Editing a nanobody against a sulfur carrier protein, one variant at a time

The target is the molybdopterin synthase sulfur carrier subunit from Natranaerobiales, and the binder is a nanobody.

Target sequence: MRRVVKVAKVEIRCFATLRDLLPFEAKNGVYKYETRKTTIEGIVEELSLPKDKLHLILKNGVRVELNEPIKDGDRIGLFPPIGGG

Starting nanobody: QVQLVESGGGSVQAGGSLRLSCAASGYTDSIYAMGWFRQAPGKEREGVAALNTRDGSTYYADSVKGRFTVSLDNAKNTVYLQMNSLKPEDTALYYCAADIRRAVGFPSKGGNDYWGQGTQVTVSA

In silico complex, binder last:
């Protein structure tokens, strides 16, 4: 029996300067896609987002860390450090 | 290493057509997606059209949908942008971009691995 790699449909919302780093088909800073990654860190790496620019990470409205597991239907918010401008 | 060279820019009257080319060279087998971006004076760079090089799927900005077509010639490692029914608001410096590290989505306006130098498109009324 072959192992089946599961995918999760996730919503990634980037704020402020991080919005420009999403694929350009993203709408209003929101990118919805299917991933085989199992953690927020995996998603961040897959989307080539800079880990050092992630001040706050939310999963379904709750603050989490990069190692947080993800599942189908999760909504992830990524916020850069607070800066002027 | 990948190099991208754009060509085909120029001046044309409104309603005209131009075809841009982006020739990719070097380690092109790793390219996952290629796309066209543009920047007009005083505006932010925006995505125009892109193509996934593995499955051939395409994406277009709403402002160009129905007028522009992106295509790929795999034998030449060249992406084309056919621009029809050009309008003065299409005037911009057009850039080709390629993504090799991200296996997901079309290129971004800020995070792509390789960029060309750009080719100018000017559309007069």
């Amino acid at each position: 029996m072959r192992r089946v790699v599961k995918v999760a449909k996730v919503e990634i919302r980037c704020f402020a300067t991080l919005r420009d780093l999403l694929p350009f088909e993203a709408k209003n800073g929101v990118y919805k896609y299917e991933t085989r990654k199992t953690t927020i860190e995996g998603i961040v790496e897959e989307l080539s987002l800079p880990k050092d620019k992630l001040h706050l990470i939310l999963k379904n409205g709750v603050r989490v860390e990069l190692n947080e597991p993800i599942k189908d239907g999760d909504r992830i918010g990524l916020f850069p450090p607070i800066g002027g401008g | 290493q990948v190099q991208l060279v754009e060509s085909g820019g120029g001046s044309v009257q409104a309603g005209g057509s131009l075809r841009l080319s982006c020739a990719a060279s070097g380690y092109t087998d790793s390219i996952y997606a290629m796309g066209w971006f543009r920047q007009a004076p005083g505006k932010e760079r925006e995505g125009v059209a892109a193509l996934n090089t593995r499955d051939g799927s395409t994406y277009y900005a709403d402002s160009v949908k129905g007028r522009f077509t992106v295509s790929l010639d795999n034998a030449k490692n060249t992406v084309y942008l056919q621009m029809n029914s050009l309008k003065p608001e299409d005037t911009a410096l057009y850039y080709c971009a390629a993504d090799i590290r991200r296996a997901v989505g079309f290129p971004s306006k800020g995070g792509n691995d390789y960029w060309g130098q750009g080719t100018q498109v000017t559309v007069s009324a």

The structures and the outcomes described here are all computed predictions, and none has been checked by experiment. Residues are numbered straight along each chain, not by an antibody scheme.

The first variant makes one change to the starting design, Gly105→Ser, in the long third binding loop, CDR3. Gly105 has only slight contact with the target's Pro23, Glu25 and Tyr31. Honestly, the Gly105→Ser mutant looks like a large step backward in predicted binding, so the starting design stays in place. The model finds no reliable placement for Ser105 on the target. A likely reason is size: even a small side chain may be too much where glycine has none.

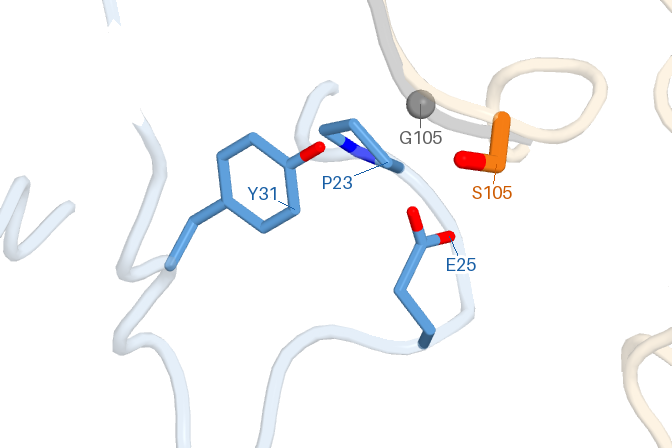
Close-up of Gly105→Ser laid onto the earlier design's pose, with the old side chain gray, the new one orange and the target's Pro23, Glu25 and Tyr31 blue. These views use one predicted model apiece and draw its polar contacts as dashes; the text follows the consensus of the predictions, so the two can differ.

Next come two CDR3 changes together, Val104→Trp/Ser108→Ile. Val104 sits against the target's Tyr33, Glu46 and Leu47, while Ser108 rests on Leu21. Swapped into the best design so far, the pair is predicted to impair binding badly, and it is dropped. Neither new residue gets a dependable position, so their contacts can't be read. Both side chains are bulkier than the ones they replace, which may be the trouble, but the variant can't say which one matters more.

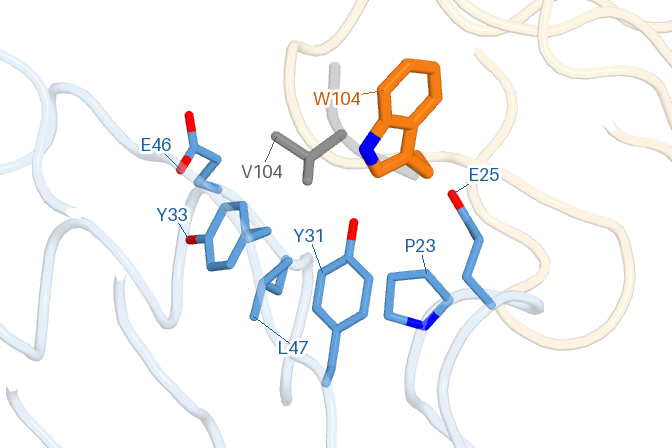
Close-up of Val104→Trp, with the target's Pro23, Glu25, Tyr31, Tyr33, Glu46 and Leu47.

Phe106→Tyr adds a single hydroxyl group to an aromatic ring in CDR3. Phe106 lies against the target's Phe24 and Glu25, and its backbone hydrogen-bonds to Glu25. The Phe106→Tyr variant — drop; it is predicted to bind the target worse, and the starting design remains the best so far. The model is unsure where Tyr106 goes. Perhaps the added polar group is unwelcome beside Phe24 in this setting, though the contacts don't settle it.

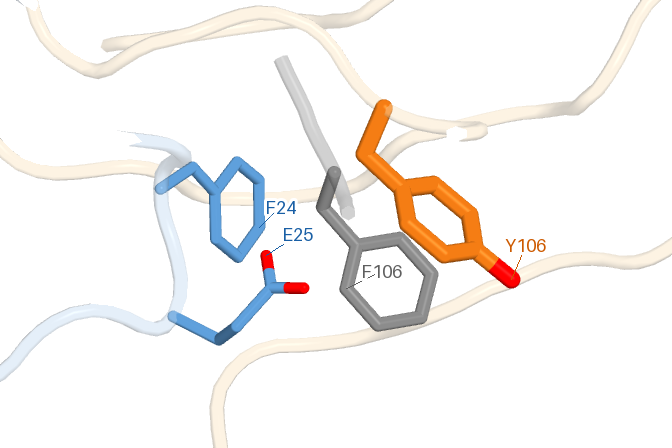
Close-up of Phe106→Tyr, with the target's Phe24 and Glu25.

Val104→Ile is a gentler change at a position already seen, swapping one greasy side chain for a slightly larger one. In the best design so far, Val104 touches the target's Tyr33, Glu46 and Leu47. The binder bearing Val104→Ile is predicted to engage the target less tightly than the best design so far does, so it isn't carried forward. Ile104 has no trustworthy pose. Its extra bulk may be what this spot resists, since its greasy character is unchanged.

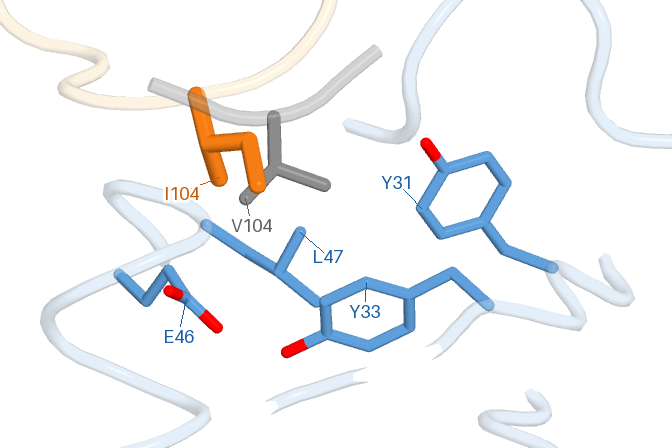
Close-up of Val104→Ile, with the target's Tyr31, Tyr33, Glu46 and Leu47.

Two changes are made to the binder: Tyr59→Gln/Gly111→Tyr. Tyr59, in the second binding loop (CDR2), lies against the target's Phe24 and Glu25 and hydrogen-bonds to Lys27. Gly111, in CDR3, only grazes Asp20 and Leu21. The predicted outcome for binding is a steep decline, and the starting design is kept. Both replacements are left without a clear placement. Losing the aromatic ring next to Phe24 is a plausible cost, but the bulky Tyr111 could share the blame.

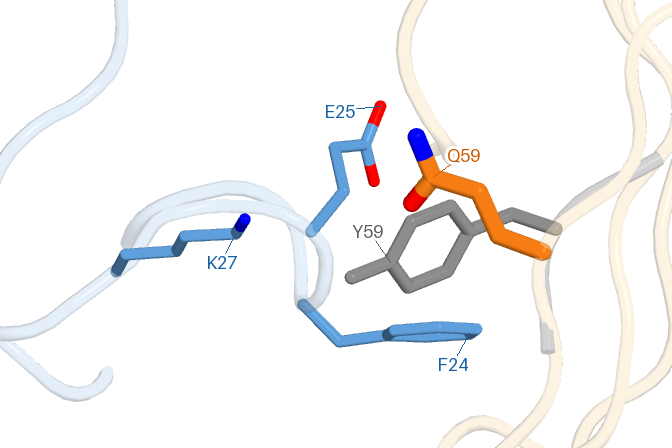
Close-up of Tyr59→Gln, with the target's Phe24, Glu25 and Lys27.

Gly111→Gln now tests position 111 alone. The glycine makes only light contact with the target's Asp20 and Leu21. Honestly, the Gly111→Gln mutant looks like a wash in predicted binding, and the starting design stays the best so far. Gln111 does find partners: its side chain hydrogen-bonds to the backbone of Leu21 and Leu47 and rests on Leu21 and Ser48. Glutamine's polar end suits such bonds, yet the prediction shows no net gain from them.

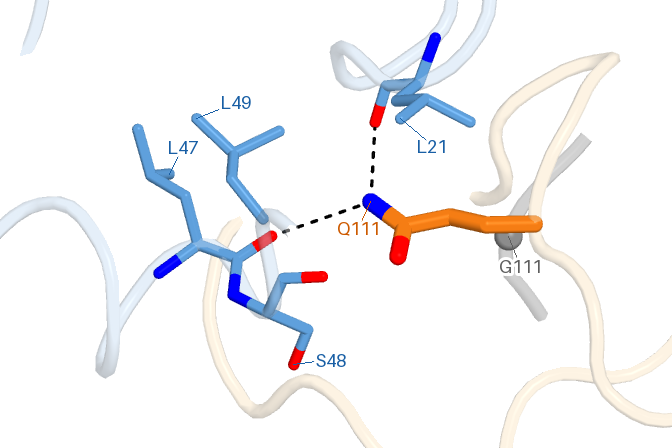
Close-up of Gly111→Gln, with the target's Leu21, Leu47, Ser48 and Leu49.

Phe106→Asn returns to the aromatic position in CDR3, where Phe106 covers the target's Phe24 and Glu25 and bonds to Glu25 through its backbone. Swapped into the best design so far, this change is predicted to impair binding severely, and it is rejected. No firm pose emerges for Asn106. Asparagine is smaller and polar and has no ring, so it probably can't replace the greasy contact with Phe24.

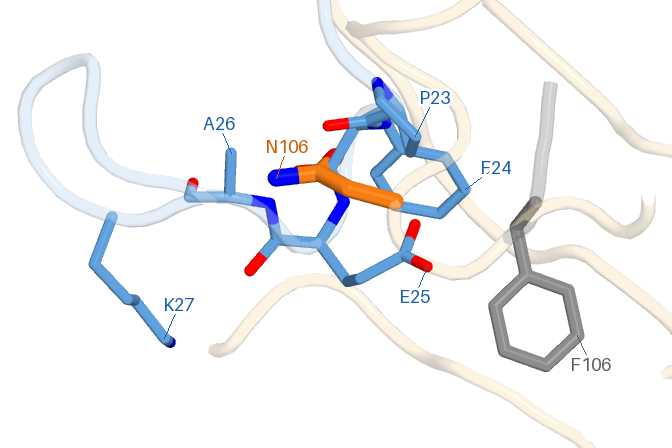
Close-up of Phe106→Asn laid onto the earlier design's pose, with the target's Pro23, Phe24, Glu25, Ala26 and Lys27.

Arg102→Pro/Gly105→Phe alters two CDR3 residues. Arg102 is busy: its side chain hydrogen-bonds to the backbone of the target's Leu21 and Leu47 and lies along Pro23 and Leu47. Gly105 lightly meets Pro23, Glu25 and Tyr31. The Arg102→Pro/Gly105→Phe variant — drop; it is predicted to bind far worse, leaving the starting design in place. Neither residue can be placed with confidence. Proline's side chain can't make arginine's hydrogen bonds, and Phe105 brings bulk to a glycine position; either could contribute.

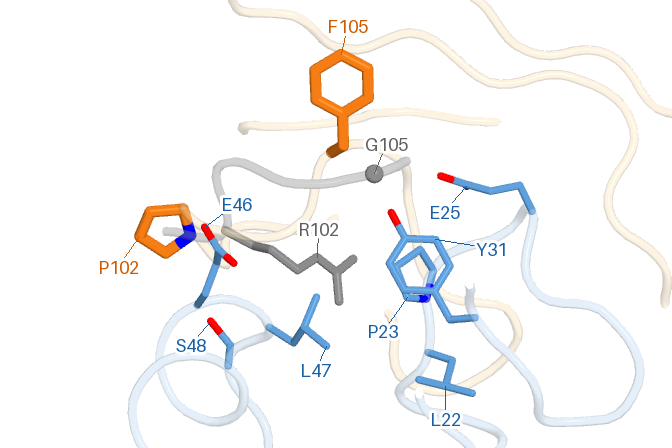
Close-up of Arg102→Pro/Gly105→Phe, with the target's Leu22, Pro23, Glu25, Tyr31, Glu46, Leu47 and Ser48.

Arg101→Met replaces a charged CDR3 residue with an uncharged, greasy one. Arg101 has only a faint contact with the target's Ser48. The binder bearing Arg101→Met is predicted to engage the target much less tightly than the best design so far does, and the change is not kept. The position of Met101 is unclear. So slight a contact doesn't explain so large a drop, and the cause stays open.

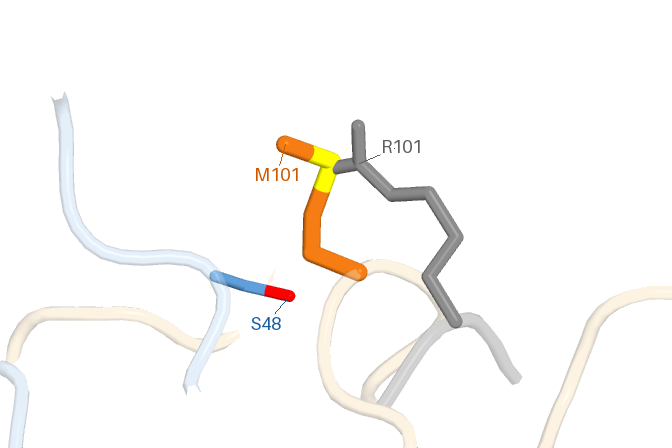
Close-up of Arg101→Met, with the target's Ser48.

Two changes are made to the binder: Tyr59→Lys/Gly111→Arg. Tyr59 touches the target's Phe24 and Glu25 and hydrogen-bonds to Lys27; Gly111 just reaches Asp20 and Leu21. The predicted outcome for binding is a decline, and the starting design holds its place. The model commits to no pose for either new residue. As with Gln59, the ring beside Phe24 is gone, which may hurt, but the effect of Arg111 can't be separated out.

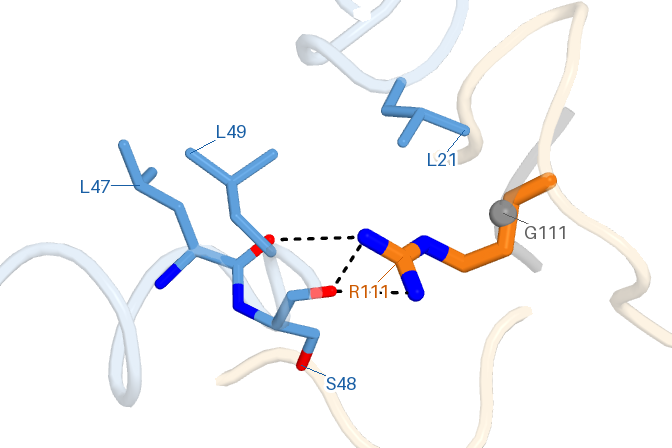
Close-up of Gly111→Arg, with the target's Leu21, Leu47, Ser48 and Leu49.

Ala103→Arg/Phe106→Tyr/Gly111→Gln combines three CDR3 changes, two of them already tried alone. Ala103 slightly touches the target's Glu46, Phe106 covers Phe24 and Glu25 and bonds to Glu25 through its backbone, and Gly111 skims Asp20 and Leu21. Honestly, this triple mutant looks like an improvement in predicted binding, and it becomes the best design so far. Tyr106 keeps all of Phe106's contacts. The Gln111 side chain hydrogen-bonds to the backbone of Leu21, Leu47 and Ser48, and the unchanged Arg102 now also touches Ser48. Arg103 has no steady contact. Since Tyr106 alone is predicted to hurt and Gln111 alone to be neutral, the gain belongs to the combination, or to Arg103, which is never tested by itself.

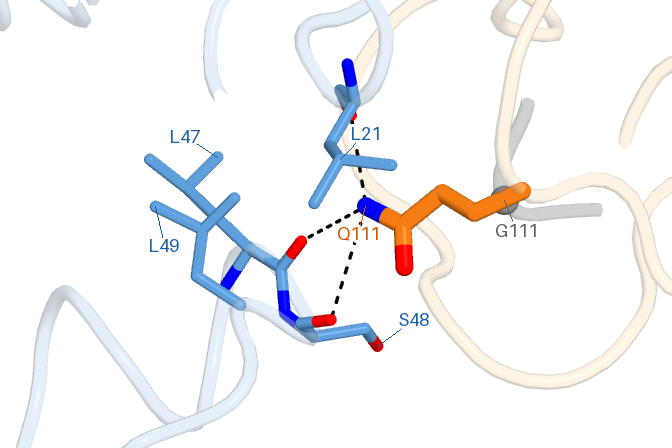
Close-up of Gly111→Gln in the triple variant, with the target's Leu21, Leu47, Ser48 and Leu49.

Ser108→Tyr/Lys109→Ala is built on that new best. Ser108 rests on the target's Leu21, and Lys109 lies against Asp20 and forms a salt bridge with it. Swapped into the best design so far, the pair is predicted to impair binding greatly, so it is set aside. Neither new side chain settles into a believable position. Alanine has no charge to pair with Asp20, a likely loss, though the much larger Tyr108 may also do harm.

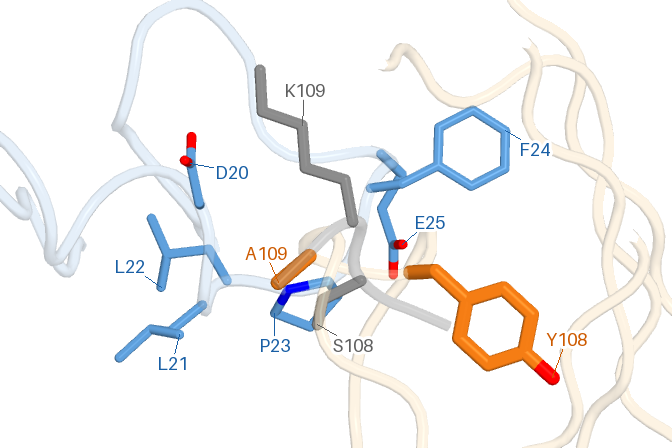
Close-up of Ser108→Tyr/Lys109→Ala laid onto the earlier design's pose, with the target's Asp20, Leu21, Leu22, Pro23, Phe24 and Glu25.

Gly105→Thr puts another small polar side chain at the glycine that lightly meets the target's Pro23, Glu25 and Tyr31. The Gly105→Thr variant — drop; it is predicted to bind far worse, and the triple variant remains the best so far. Thr105 can't be placed reliably. The result fits the idea that this position has little room for any side chain.

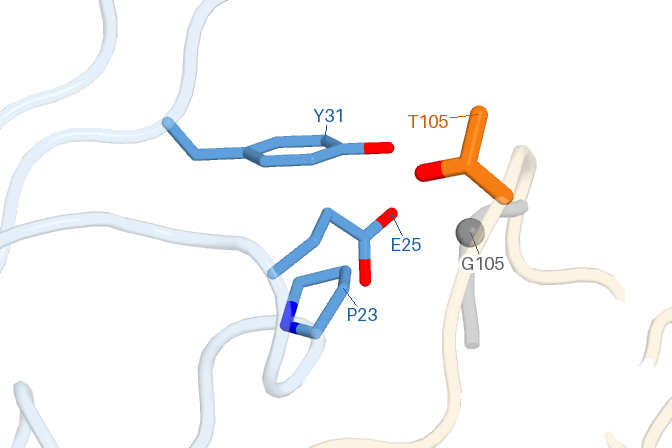
Close-up of Gly105→Thr laid onto the earlier design's pose, with the target's Pro23, Glu25 and Tyr31.

Ala33→Ser/Ile100→Val moves away from the contact surface. Ala33, in the first binding loop (CDR1), and Ile100, in CDR3, have no steady contact with the target. The binder bearing both changes is predicted to engage the target more tightly than the best design so far does, and it takes over that role. Ser33 and Val100 don't touch the target steadily either. The contacts don't explain the gain, and nothing shows which change supplies it.

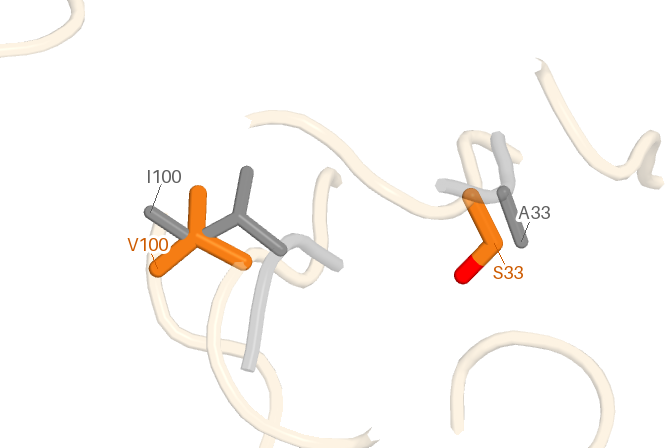
Close-up of Ala33→Ser/Ile100→Val, with no target residue near enough to be drawn.

Three changes are made to the binder: Val104→Leu/Ser108→Asp/Gly110→Asp. Here Val104 touches the target's Tyr31, Tyr33, Glu46 and Leu47, Ser108 rests on Leu21, and Gly110 pairs backbone to backbone with Asp20. The predicted outcome for binding is a sharp decline, and the previous best is retained. None of the three gets a convincing pose. Adding negative charge near Asp20 is a probable fault, but Leu104 is also larger than valine, and the three effects can't be untangled.

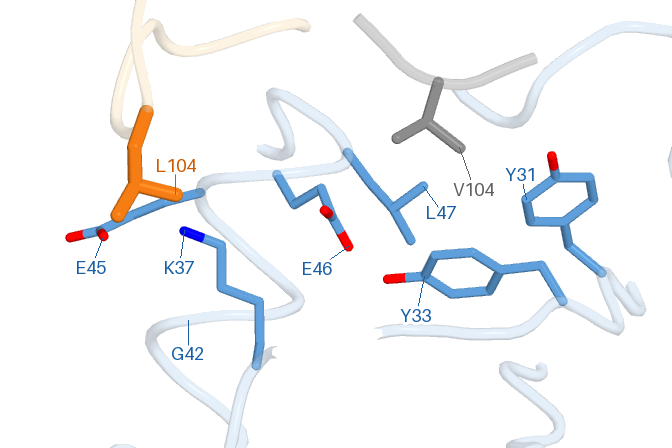
Close-up of Val104→Leu laid onto the earlier design's pose, with the target's Tyr31, Tyr33, Lys37, Gly42, Glu45, Glu46 and Leu47.

Tyr59→Arg/Ser108→Ala touches both CDR2 and CDR3. Tyr59 leans on the target's Phe24 and Glu25 and hydrogen-bonds to Lys27, while Ser108 sits on Leu21. Honestly, this double mutant looks like a big step backward in predicted binding, and it is not carried forward. Arg59 and Ala108 both lack a dependable placement. Arginine, too, lacks the aromatic ring of Tyr59, which may matter beside Phe24, though Ala108 could add to the loss.

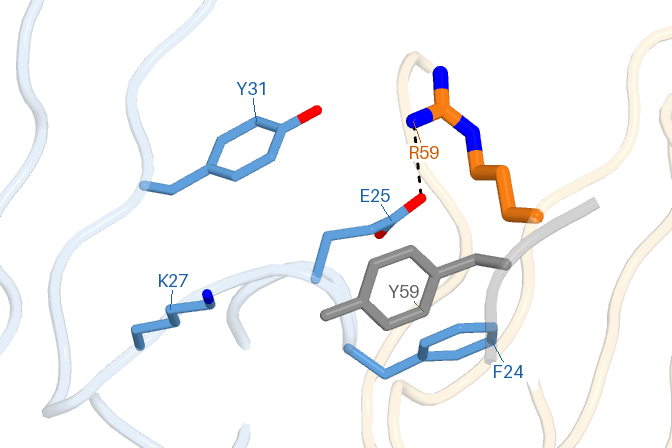
Close-up of Tyr59→Arg, with the target's Phe24, Glu25, Lys27 and Tyr31.

Tyr106→Lys/Ser108→Tyr starts from the tyrosine now at position 106, which covers the target's Phe24 and Glu25 and hydrogen-bonds to Glu25 through its backbone. Ser108 again rests on Leu21. Swapped into the best design so far, the two changes are predicted to impair binding heavily, and they are discarded. The model can't fix either residue in place. Lysine gives up the ring facing Phe24, a reasonable suspect, with the bulk of Tyr108 as another.

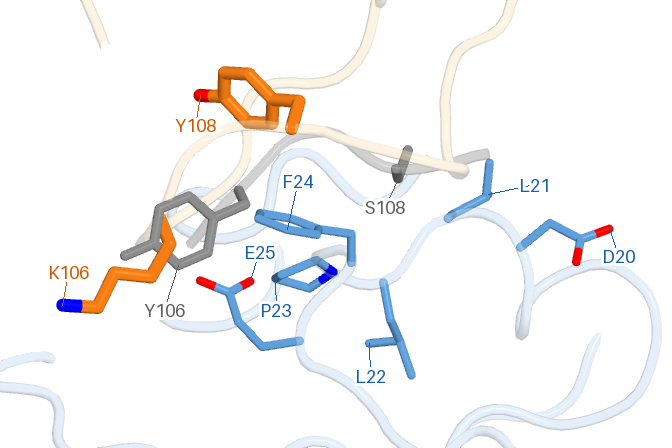
Close-up of Tyr106→Lys/Ser108→Tyr, with the target's Asp20, Leu21, Leu22, Pro23, Phe24 and Glu25.

Asn112→Ala trims a polar side chain near the end of CDR3. Asn112 has no steady contact with the target. The Asn112→Ala variant — keeper; it is predicted to bind the target far better, and it becomes the best design so far. Ala112 makes no steady contact either, but its neighbors gain some: the Arg102 side chain adds a hydrogen bond to the backbone of Leu47, and the Ser108 side chain bonds to the backbone of Leu21 and Leu22. The smaller residue may let the loop settle better, an indirect effect.

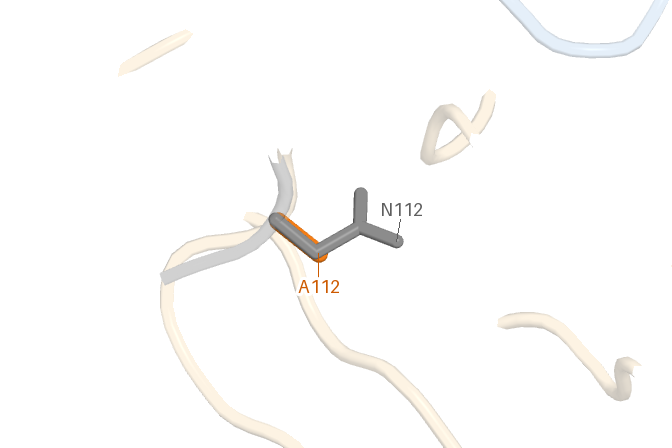
Close-up of Asn112→Ala, with no target residue near enough to be drawn.

Tyr59→Asn/Val104→Lys changes two contact positions in this design. Tyr59 touches the target's Phe24 and Glu25 and hydrogen-bonds to Lys27; Val104 meets Tyr33, Glu46 and Leu47. The binder bearing both is predicted to engage the target far less tightly than the best design so far does, so it is turned down. Asn59 keeps only Phe24, and Lys104 loses Leu47. Tyr106 gains contact with Phe24, but Arg102 loses its bond to Leu21 and its contacts with Leu47 and Ser48. Swapping an aromatic and a greasy side chain for polar ones probably weakens the fit, in shares that can't be divided.

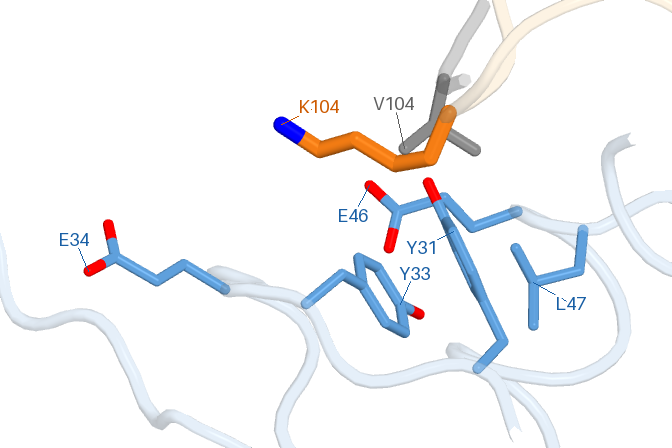
Close-up of Val104→Lys, with the target's Tyr31, Tyr33, Glu34, Glu46 and Leu47.

The best design overall is the Asn112→Ala variant, which also carries Ala33→Ser, Ile100→Val, Ala103→Arg, Phe106→Tyr and Gly111→Gln. It is predicted to bind far better than the starting nanobody.

Final nanobody: QVQLVESGGGSVQAGGSLRLSCAASGYTDSIYSMGWFRQAPGKEREGVAALNTRDGSTYYADSVKGRFTVSLDNAKNTVYLQMNSLKPEDTALYYCAADVRRRVGYPSKGQADYWGQGTQVTVSA

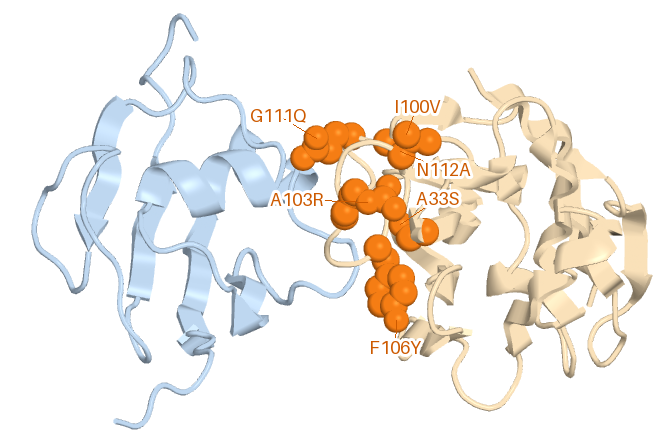
The whole final complex, with the target pale blue, the binder pale orange and the side chains that differ from the start shown as orange spheres.

What does this target want from a binder? The predictions favor an aromatic side chain at binder position 59, against the target's Phe24 and Glu25 and within reach of Lys27. All four replacements there score as losses, though always alongside another change. Position 106 also favors a ring: phenylalanine works in the starting design and tyrosine in the final one, but tyrosine alone is predicted to hurt, so its value depends on its surroundings.

Position 104 favors a compact, greasy valine facing Tyr33, Glu46 and Leu47; even isoleucine alone is predicted to be worse. Position 105 is best left as glycine, since both single replacements are predicted to cost a great deal. Arg102, which bonds to the target's backbone at Leu21 and Leu47, and Lys109, which pairs with Asp20, look worth keeping, as does the small, polar Ser108. The evidence for these three comes only from combined changes. The same caution applies to avoiding an acid at position 110, near Asp20.

Glutamine at 111 is tolerated and makes useful-looking bonds, but more contacts alone don't guarantee a better prediction. Residues off the interface count too: Asn112→Ala brings a large predicted gain without touching the target, while Arg101→Met brings a large predicted loss at a residue that hardly meets it.